The target is S-adenosylmethionine decarboxylase from the Parcubacteria group.

Target sequence: MSHPLSFQDQWGKSAAIDLHDCEHDRVNNKELLENFVKEVIEVVNMQAHGPCHIDRFGAGNLEGYSAIQFIETSSITVHLDEVANRAYIDIFSCKDFDANVALEFCQKYFGAKTTKMTVLDR

Starting nanobody, numbered sequentially along the chain: EVQLVESGGGLVQPGGSLTLSCAASGSTISKLFMAWYRQAPGKKRELVAGITSSGFALYMDSVKGRFTISRDNAKNSVYLQMNSLRAEDTAVYYCAAQDSRGRGTVYWGQGTLVTVSS

Here is the predicted structure of the unmutated complex.
């Protein structure tokens, strides 16, 4: 049933996934983040477009690893917070995907005890 | 390039079980996403189960709790344990391999027929 205030012609979907109380050793490792990006693309049935860009930046307690990956249908971004043991993942795609499966994967991969997800029709 | 050979299909009663096997050769599957697809007559091929290189398994809703995908990288093989089989599970089952770093190339086996008699 379409809501009167919703956009009726959906171009795509975004899933904003917030992970809390992650395992520290899973959120402070560049190689594990690179592998996460490779695996999440498989989980959501997407294809990478070009290389994954990973860098470490931020000031003080906000310093941590971040990743951005173009996919053929838009992008995936990840920001890791080592002090709070949190991870923030955005999956933005014009190709549909199962956001609940993506959330389950993300939670298991980073060992998060609690999660929050917002799914937006785009 | 990788070659995939499925086995284990056959005729089974509703409620029965089967184990499908997929043996890979030519290249290791250790870094590949591995999957089982199925295609019933007149239908599109659909993803049944997948497993990432690190072992995270995903399933279509209608098979969750009944099917289990697993991989054994040392034997270069992937398995699908199918329990509580139903008539609607009747299909040709295909093993597939996909490199997530690549251009989305999918390597396919020849398929193995599973028939669940009603």

The structures and binding effects described here, however plausible, are computed rather than measured.

Round 1 changes the binder's phenylalanine 33 to lysine in CDR1 and serine 100 to asparagine in CDR3. Both original residues rest against target Glu42, and Ser100 hydrogen-bonds to it. Computed for this pair: much weaker binding to the target. No reliable pose emerges, so contacts cannot explain the loss or assign it to either replacement. The starting design remains the baseline.

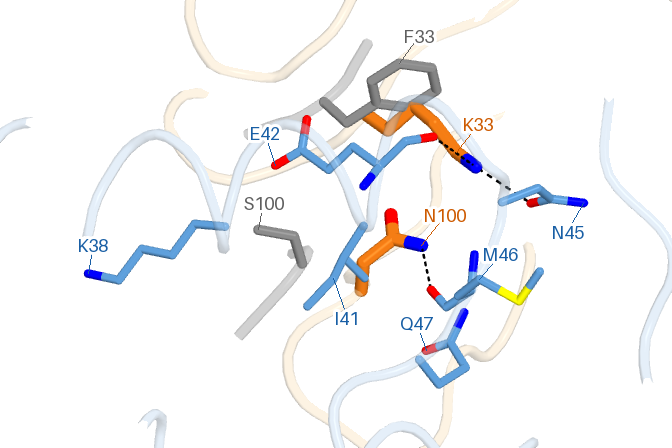
Phenylalanine 33 to lysine and serine 100 to asparagine near target Glu42, with old side chains gray, new ones orange and target residues blue. In every panel, a dashed line is a polar contact in that particular model; some don't hold up in repeat predictions, and the text doesn't count them.

Round 2 changes serine 54 to glycine in CDR2 and glycine 104 to proline in CDR3. Ser54 hydrogen-bonds to target Glu39, while Gly104 only grazes target Gln47. The pair greatly boosts predicted affinity and becomes the baseline. Gly54 hardly reaches Glu39, but Pro104 settles against Gln47. Target Glu42 gains packing from binder Thr52 and hydrogen bonds from binder Ser53, while losing its bond to Ser100. Glycine may let CDR2 seat better and proline may stiffen CDR3, though their contributions cannot be separated.

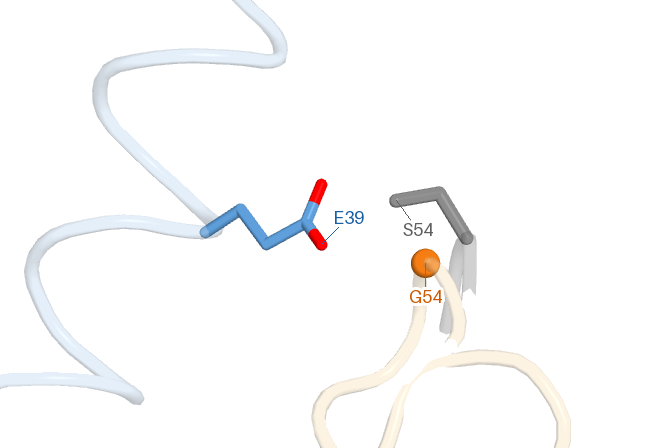
Serine 54 to glycine beside target Glu39.

Round 3 changes phenylalanine 33 to serine and, in CDR2, serine 53 to histidine. Phe33 lies against target Glu42, which Ser53 hydrogen-bonds through both backbone and side chain. With these introduced, the predicted verdict for binding is severe impairment. Both new residues still meet Glu42, and His53 adds a hydrogen bond to target Asn35 and packing on target Lys38 and Glu39. The contacts do not explain the drop; lost aromatic bulk or crowding at 53 might.

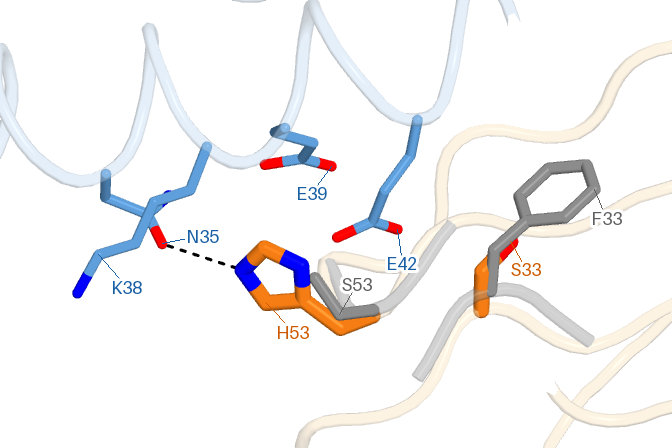
Serine 53 to histidine and phenylalanine 33 to serine, with target Asn35, Lys38, Glu39 and Glu42.

Round 4 changes glutamine 98 to leucine and glycine 102 to arginine, both in CDR3. Gln98 hydrogen-bonds to target Asn45, and the Gly102 backbone to target Gln47. Our model suggests that the pair strongly hinders recognition of the target. Leu98 merely leans on Asn45, Arg102 finds no lasting partner, and the pose shifts, taking binder Pro104 off Gln47. The lost hydrogen bonds probably help hold CDR3 against this target loop.

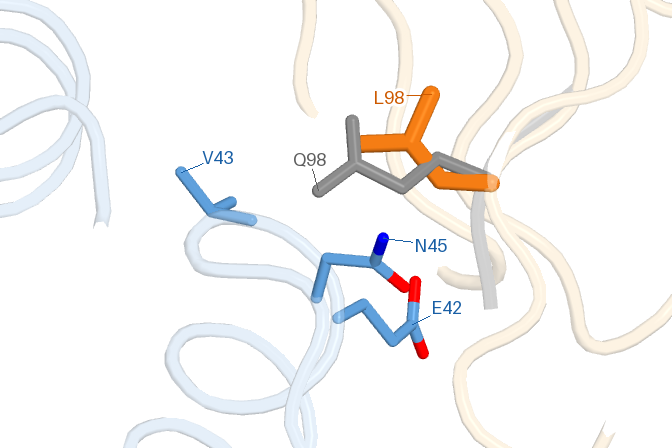
Glutamine 98 to leucine near target Glu42, Val43 and Asn45, with the old binder laid onto the new pose.

Round 5 changes glycine 54 to asparagine. Gly54 only brushes target Glu39. When it comes to this replacement, predicted binding gets worse. Asn54 hydrogen-bonds to target Asn35 and Glu39, but the binder moves: its Thr52 leaves target Glu42, and its Phe56 trades target Val43 and Glu104 for Tyr109. A side chain here seems to cost more in loop fit than its hydrogen bonds return.

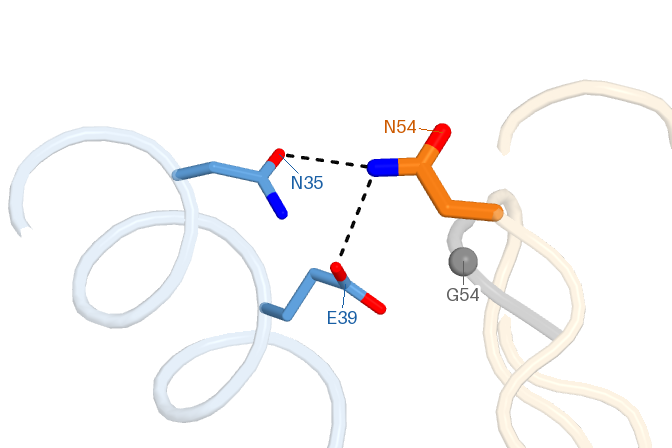
Glycine 54 to asparagine beside target Asn35 and Glu39.

Round 6 changes leucine 58 to phenylalanine in CDR2 and arginine 103 to alanine in CDR3. Leu58 sits on target Val101, and Arg103 skims target Gln47. This variant should bind more tightly than the baseline, and both replacements are carried forward. Phe58 spans target Val43 and Val101, while Ala103 stays marginal. Fuller coverage of the hydrophobic valines is the likeliest reason, though it is not isolated. The gain comes despite binder Asp61 approaching the similarly charged target Asp98.

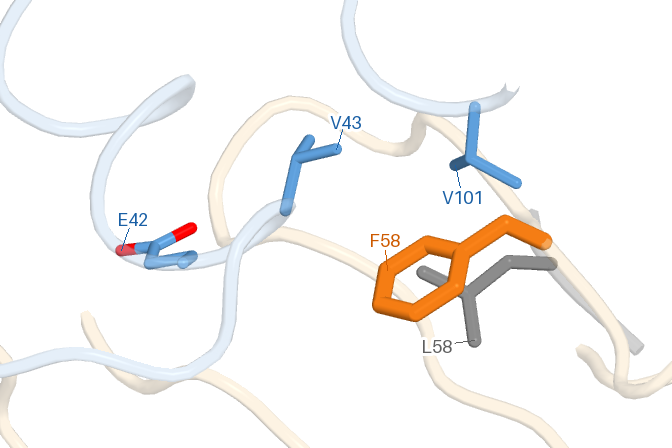
Leucine 58 to phenylalanine, with target Glu42, Val43 and Val101.

Round 7 changes glutamine 98 to leucine alone. In this baseline, Gln98 hydrogen-bonds to target Gln47. Computed for the replacement: much weaker binding. Leu98 keeps no stable contact with the target. Its hydrocarbon side chain cannot make an amide's hydrogen bonds, which suggests that this target loop needs a polar partner.

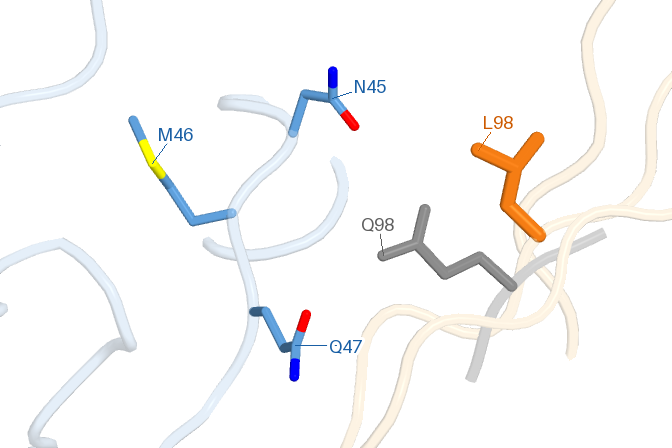
Glutamine 98 to leucine near target Asn45, Met46 and Gln47.

Round 8 changes serine 53 to arginine and glycine 102 to asparagine. Ser53 hydrogen-bonds to target Glu42, and the Gly102 backbone to target Gln47. The pair badly compromises predicted affinity. Arg53 keeps the backbone bond and forms a salt bridge with Glu42, but Asn102 disengages, as arginine does in round 4. Position 102 may need glycine's backbone freedom, although bulk at 53 could also hurt.

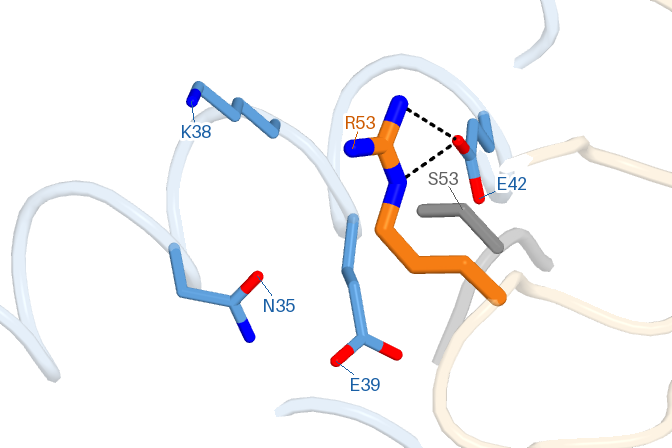
Serine 53 to arginine, with target Asn35, Lys38, Glu39 and Glu42.

Round 9 changes glycine 54 to tyrosine and, in CDR3, arginine 101 to threonine. The Gly54 backbone now hydrogen-bonds to target Glu39, while Arg101 lies along target Lys38 and hydrogen-bonds to target Gln69. If both are introduced, the modelled result is a large impairment of binding. Tyr54 rests on target Asn35 and Glu39 without the backbone bond, and Thr101 has no steady partner. This fits a preference for glycine at 54, though the lost arginine contacts may contribute.

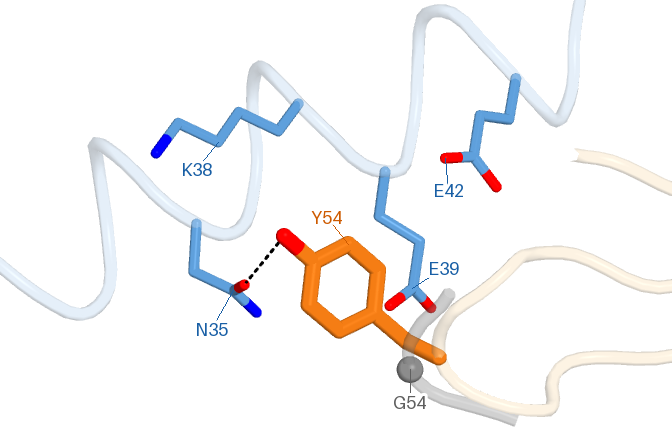
Glycine 54 to tyrosine, with target Asn35, Lys38, Glu39 and Glu42.

Round 10 changes phenylalanine 33 to leucine and, in CDR2, phenylalanine 56 to tryptophan. Phe33 touches target Glu42, and Phe56 covers target Val43, Glu104, Phe105 and Lys108. Our model suggests that these replacements greatly hinder recognition. Leu33 still meets Glu42, and Trp56 exchanges Lys108 for target Val101. Such modest changes leave the size of the loss unexplained, though leucine may be too small or tryptophan too large.

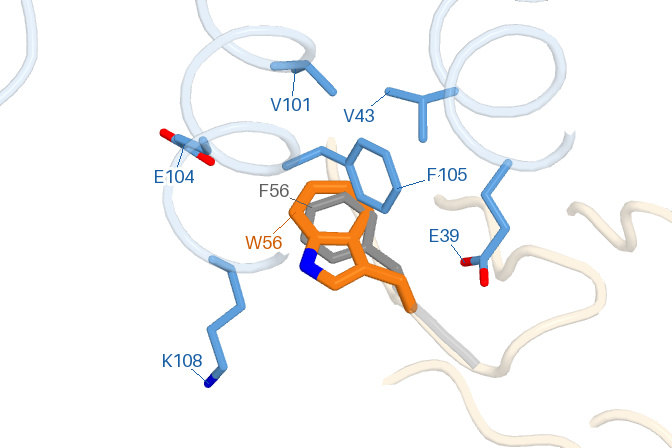
Phenylalanine 56 to tryptophan among target Val43, Val101, Glu104, Phe105 and Lys108.

Round 11 changes phenylalanine 56 to tyrosine and arginine 101 to serine. Phe56 occupies the patch around target Phe105, and Arg101 reaches target Lys38 and Gln69. With this pair, predicted binding stays about where it was, and the baseline is kept. Tyr56 retains most of the packing and hydrogen-bonds to the Phe105 backbone, while binder Lys64 gains a salt bridge with target Glu104. Ser101 disengages, and Gly54 loses its bond to target Glu39. Gains and losses may cancel, and Arg101 appears replaceable here.

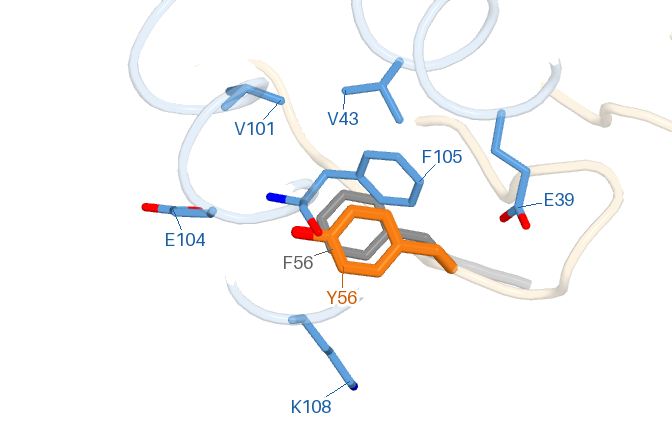
Phenylalanine 56 to tyrosine among target Val43, Glu104, Phe105 and Lys108.

Round 12 changes phenylalanine 33 to isoleucine and glycine 54 to serine. Phe33 rests on target Glu42, and the Gly54 backbone bonds to target Glu39. The variant is expected to bind far less tightly than the baseline. The pose shifts, Ile33 moves to Glu39, and Ser54 makes only glancing contact. Binder Thr52 loses its hydrogen bond to Glu39, and Ser53 its backbone bond to Glu42. Disruption of this polar network probably matters, whichever replacement causes it.

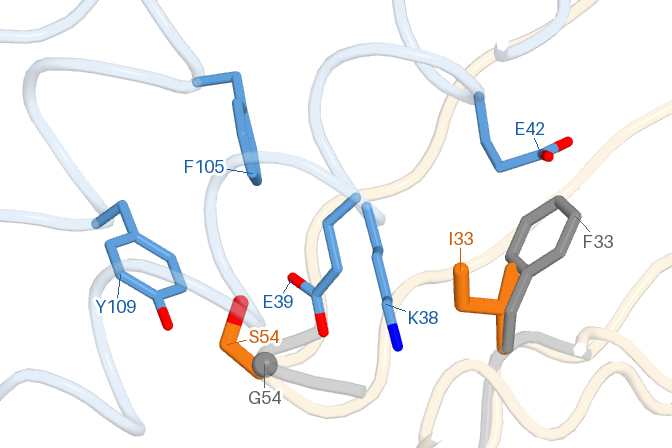
Phenylalanine 33 to isoleucine and glycine 54 to serine near target Glu39 and Glu42, with the old binder laid onto the new pose.

Round 13 changes phenylalanine 56 to tyrosine and proline 104 to lysine. Phe56 contacts target Val43, Glu104, Phe105 and Lys108, and binder Pro104 lies on target Gln47. With both introduced, the predicted verdict is essentially no change, so the baseline stands. Tyr56 keeps its packing except on Glu104, while Lys104 holds Gln47 and adds a salt bridge to target Glu72. That bridge may offset the bond again lost between Gly54 and target Glu39.

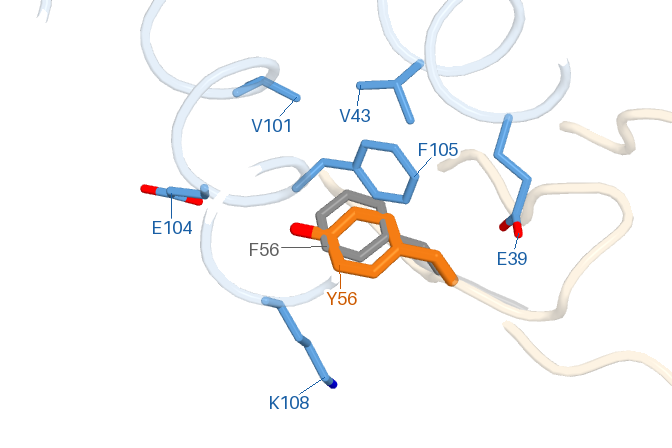
Phenylalanine 56 to tyrosine, with target Glu39, Val43, Phe105 and Lys108.

Round 14 changes phenylalanine 56 to tryptophan and proline 104 to serine. The old residues sit against the target's Phe105 patch and Gln47, respectively. Our model suggests that the pair hinders recognition. Trp56 again swaps target Lys108 for Val101, Ser104 scarcely reaches Gln47, and Gly54 loses its bond to target Glu39. An oversized ring and thinner CDR3 packing are both plausible causes.

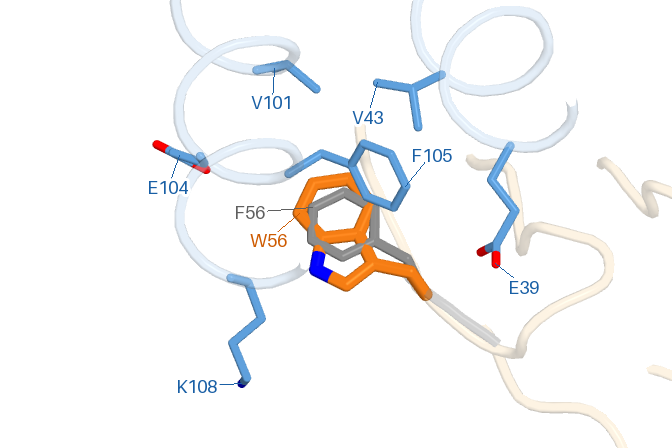
Phenylalanine 56 to tryptophan, with target Glu39, Val101, Phe105 and Lys108.

Round 15 changes phenylalanine 56 to leucine and phenylalanine 58 to methionine. Both rings touch target Val43, with Phe56 extending over the Phe105 patch and Phe58 to target Val101. For these replacements, predicted binding gets worse. In a shifted pose, Leu56 meets target Phe105, Lys108 and Tyr109, and Met58 meets target Val43, Glu104 and Phe105. Gly54 loses its bond to target Glu39. Flexible methionine may substitute poorly for a flat ring, but its effect is not isolated.

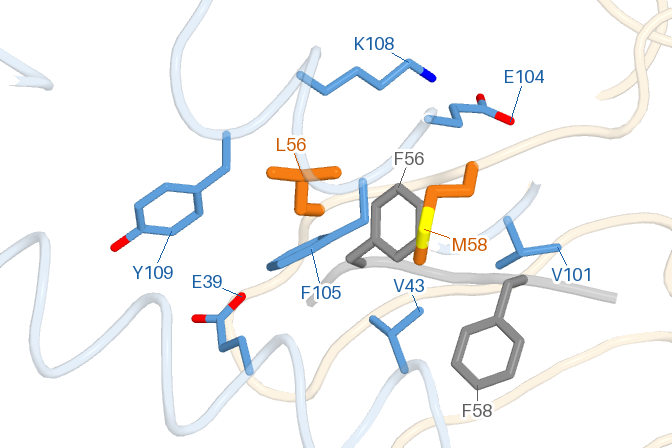
Phenylalanine 56 to leucine and phenylalanine 58 to methionine among target Val43, Val101, Phe105 and Tyr109.

Round 16 changes phenylalanine 56 to valine. Phe56 lies across target Val43, Glu104, Phe105 and Lys108. The variant is expected to bind more tightly than the baseline, and takes its place. The pose shifts, placing Val56 against target Phe105 and Tyr109. Binder Phe33 gains target Val43, framework Leu47 gains target Val101, and binder Thr52 trades target Glu42 for Phe105. The compact side chain apparently makes room for Phe58, which spreads onto Glu104, Phe105 and Lys108, while Gly54 keeps its backbone bond.

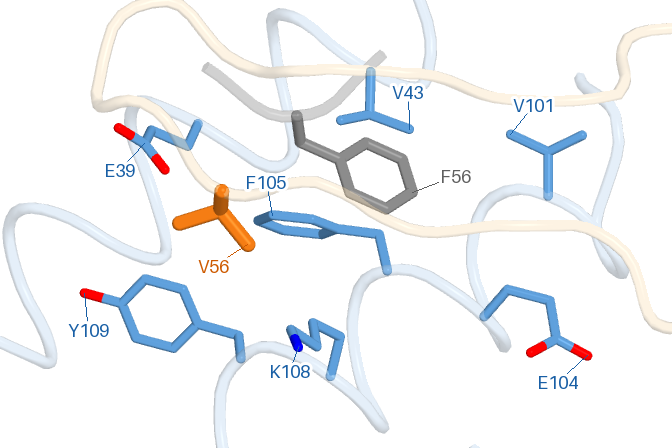
Phenylalanine 56 to valine among target Val43, Phe105, Lys108 and Tyr109.

Round 17 changes phenylalanine 58 to serine. Phe58 now covers target Val43, Val101, Glu104, Phe105 and Lys108. Computed for this replacement: far weaker binding. The model cannot place the binder with confidence, so there are no new contacts to read. A small polar side chain presumably leaves the hydrophobic patch uncovered.

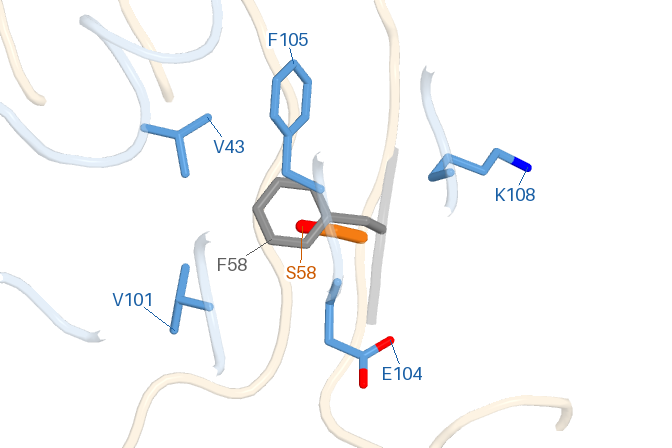
Phenylalanine 58 to serine near target Val43, Val101 and Phe105, with the variant laid onto the earlier pose.

Round 18 changes phenylalanine 58 to lysine. The ring sits on the same target patch, including Val43, Val101, Glu104 and Phe105. The replacement severely compromises predicted affinity, and again no dependable pose emerges. Lysine is long and could in principle pair with Glu104, so the result suggests that neither length nor charge substitutes for aromatic packing.

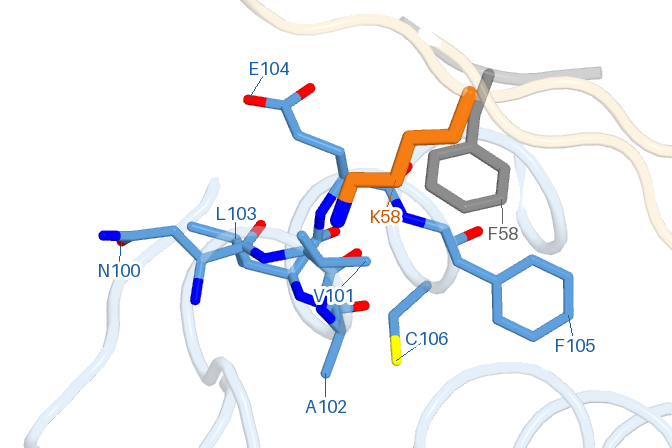
Phenylalanine 58 to lysine near target Val101, Glu104 and Phe105, with the variant laid onto the earlier pose.

The best design is the baseline from round 16, predicted to bind far better than the start. It carries serine 54 to glycine, phenylalanine 56 to valine, leucine 58 to phenylalanine, arginine 103 to alanine and glycine 104 to proline.

Final sequence: EVQLVESGGGLVQPGGSLTLSCAASGSTISKLFMAWYRQAPGKKRELVAGITSGGVAFYMDSVKGRFTISRDNAKNSVYLQMNSLRAEDTAVYYCAAQDSRGAPTVYWGQGTLVTVSS

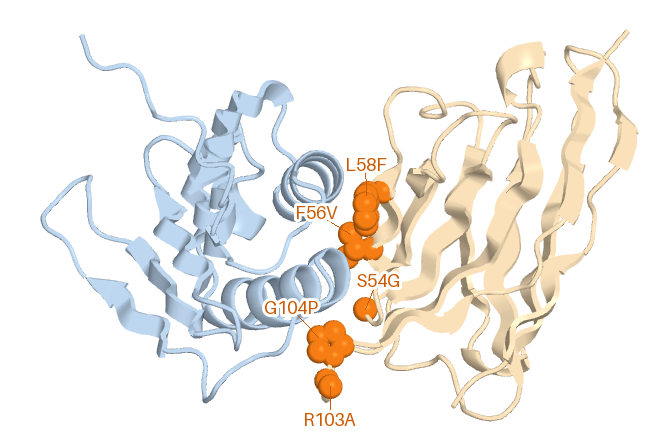
The whole final complex, with the target pale blue, the binder pale orange and side chains that differ from the start as orange spheres.

The predictions favor a binder that covers the target's helical patch of Val43, Val101, Phe105 and Tyr109, using phenylalanine at 58 and compact valine at 56. Framework Leu47 and Met60 extend this packing, and binder Lys64 pairs with target Glu104, although binder Asp61 brings a like charge nearby. At target Glu39 and Glu42, they favor hydrogen bonds from small residues, Thr52, Ser53 and the Gly54 backbone, with the Phe33 ring alongside. In CDR3 they favor polar Gln98, which ends up bonding to the target backbone at Glu42 and Val43, and a residue at 104 that packs against target Gln47, as proline does.

The clearest things to avoid are a small polar or charged residue at binder position 58, leucine at 98 and a side chain at 54. Paired replacements also argue, less directly, against tryptophan at 56, bulk at 53, and giving up Phe33 or Gly102. An added hydrogen bond or salt bridge is no guarantee of better predicted binding, which seems to depend more on how well the loops fit this surface.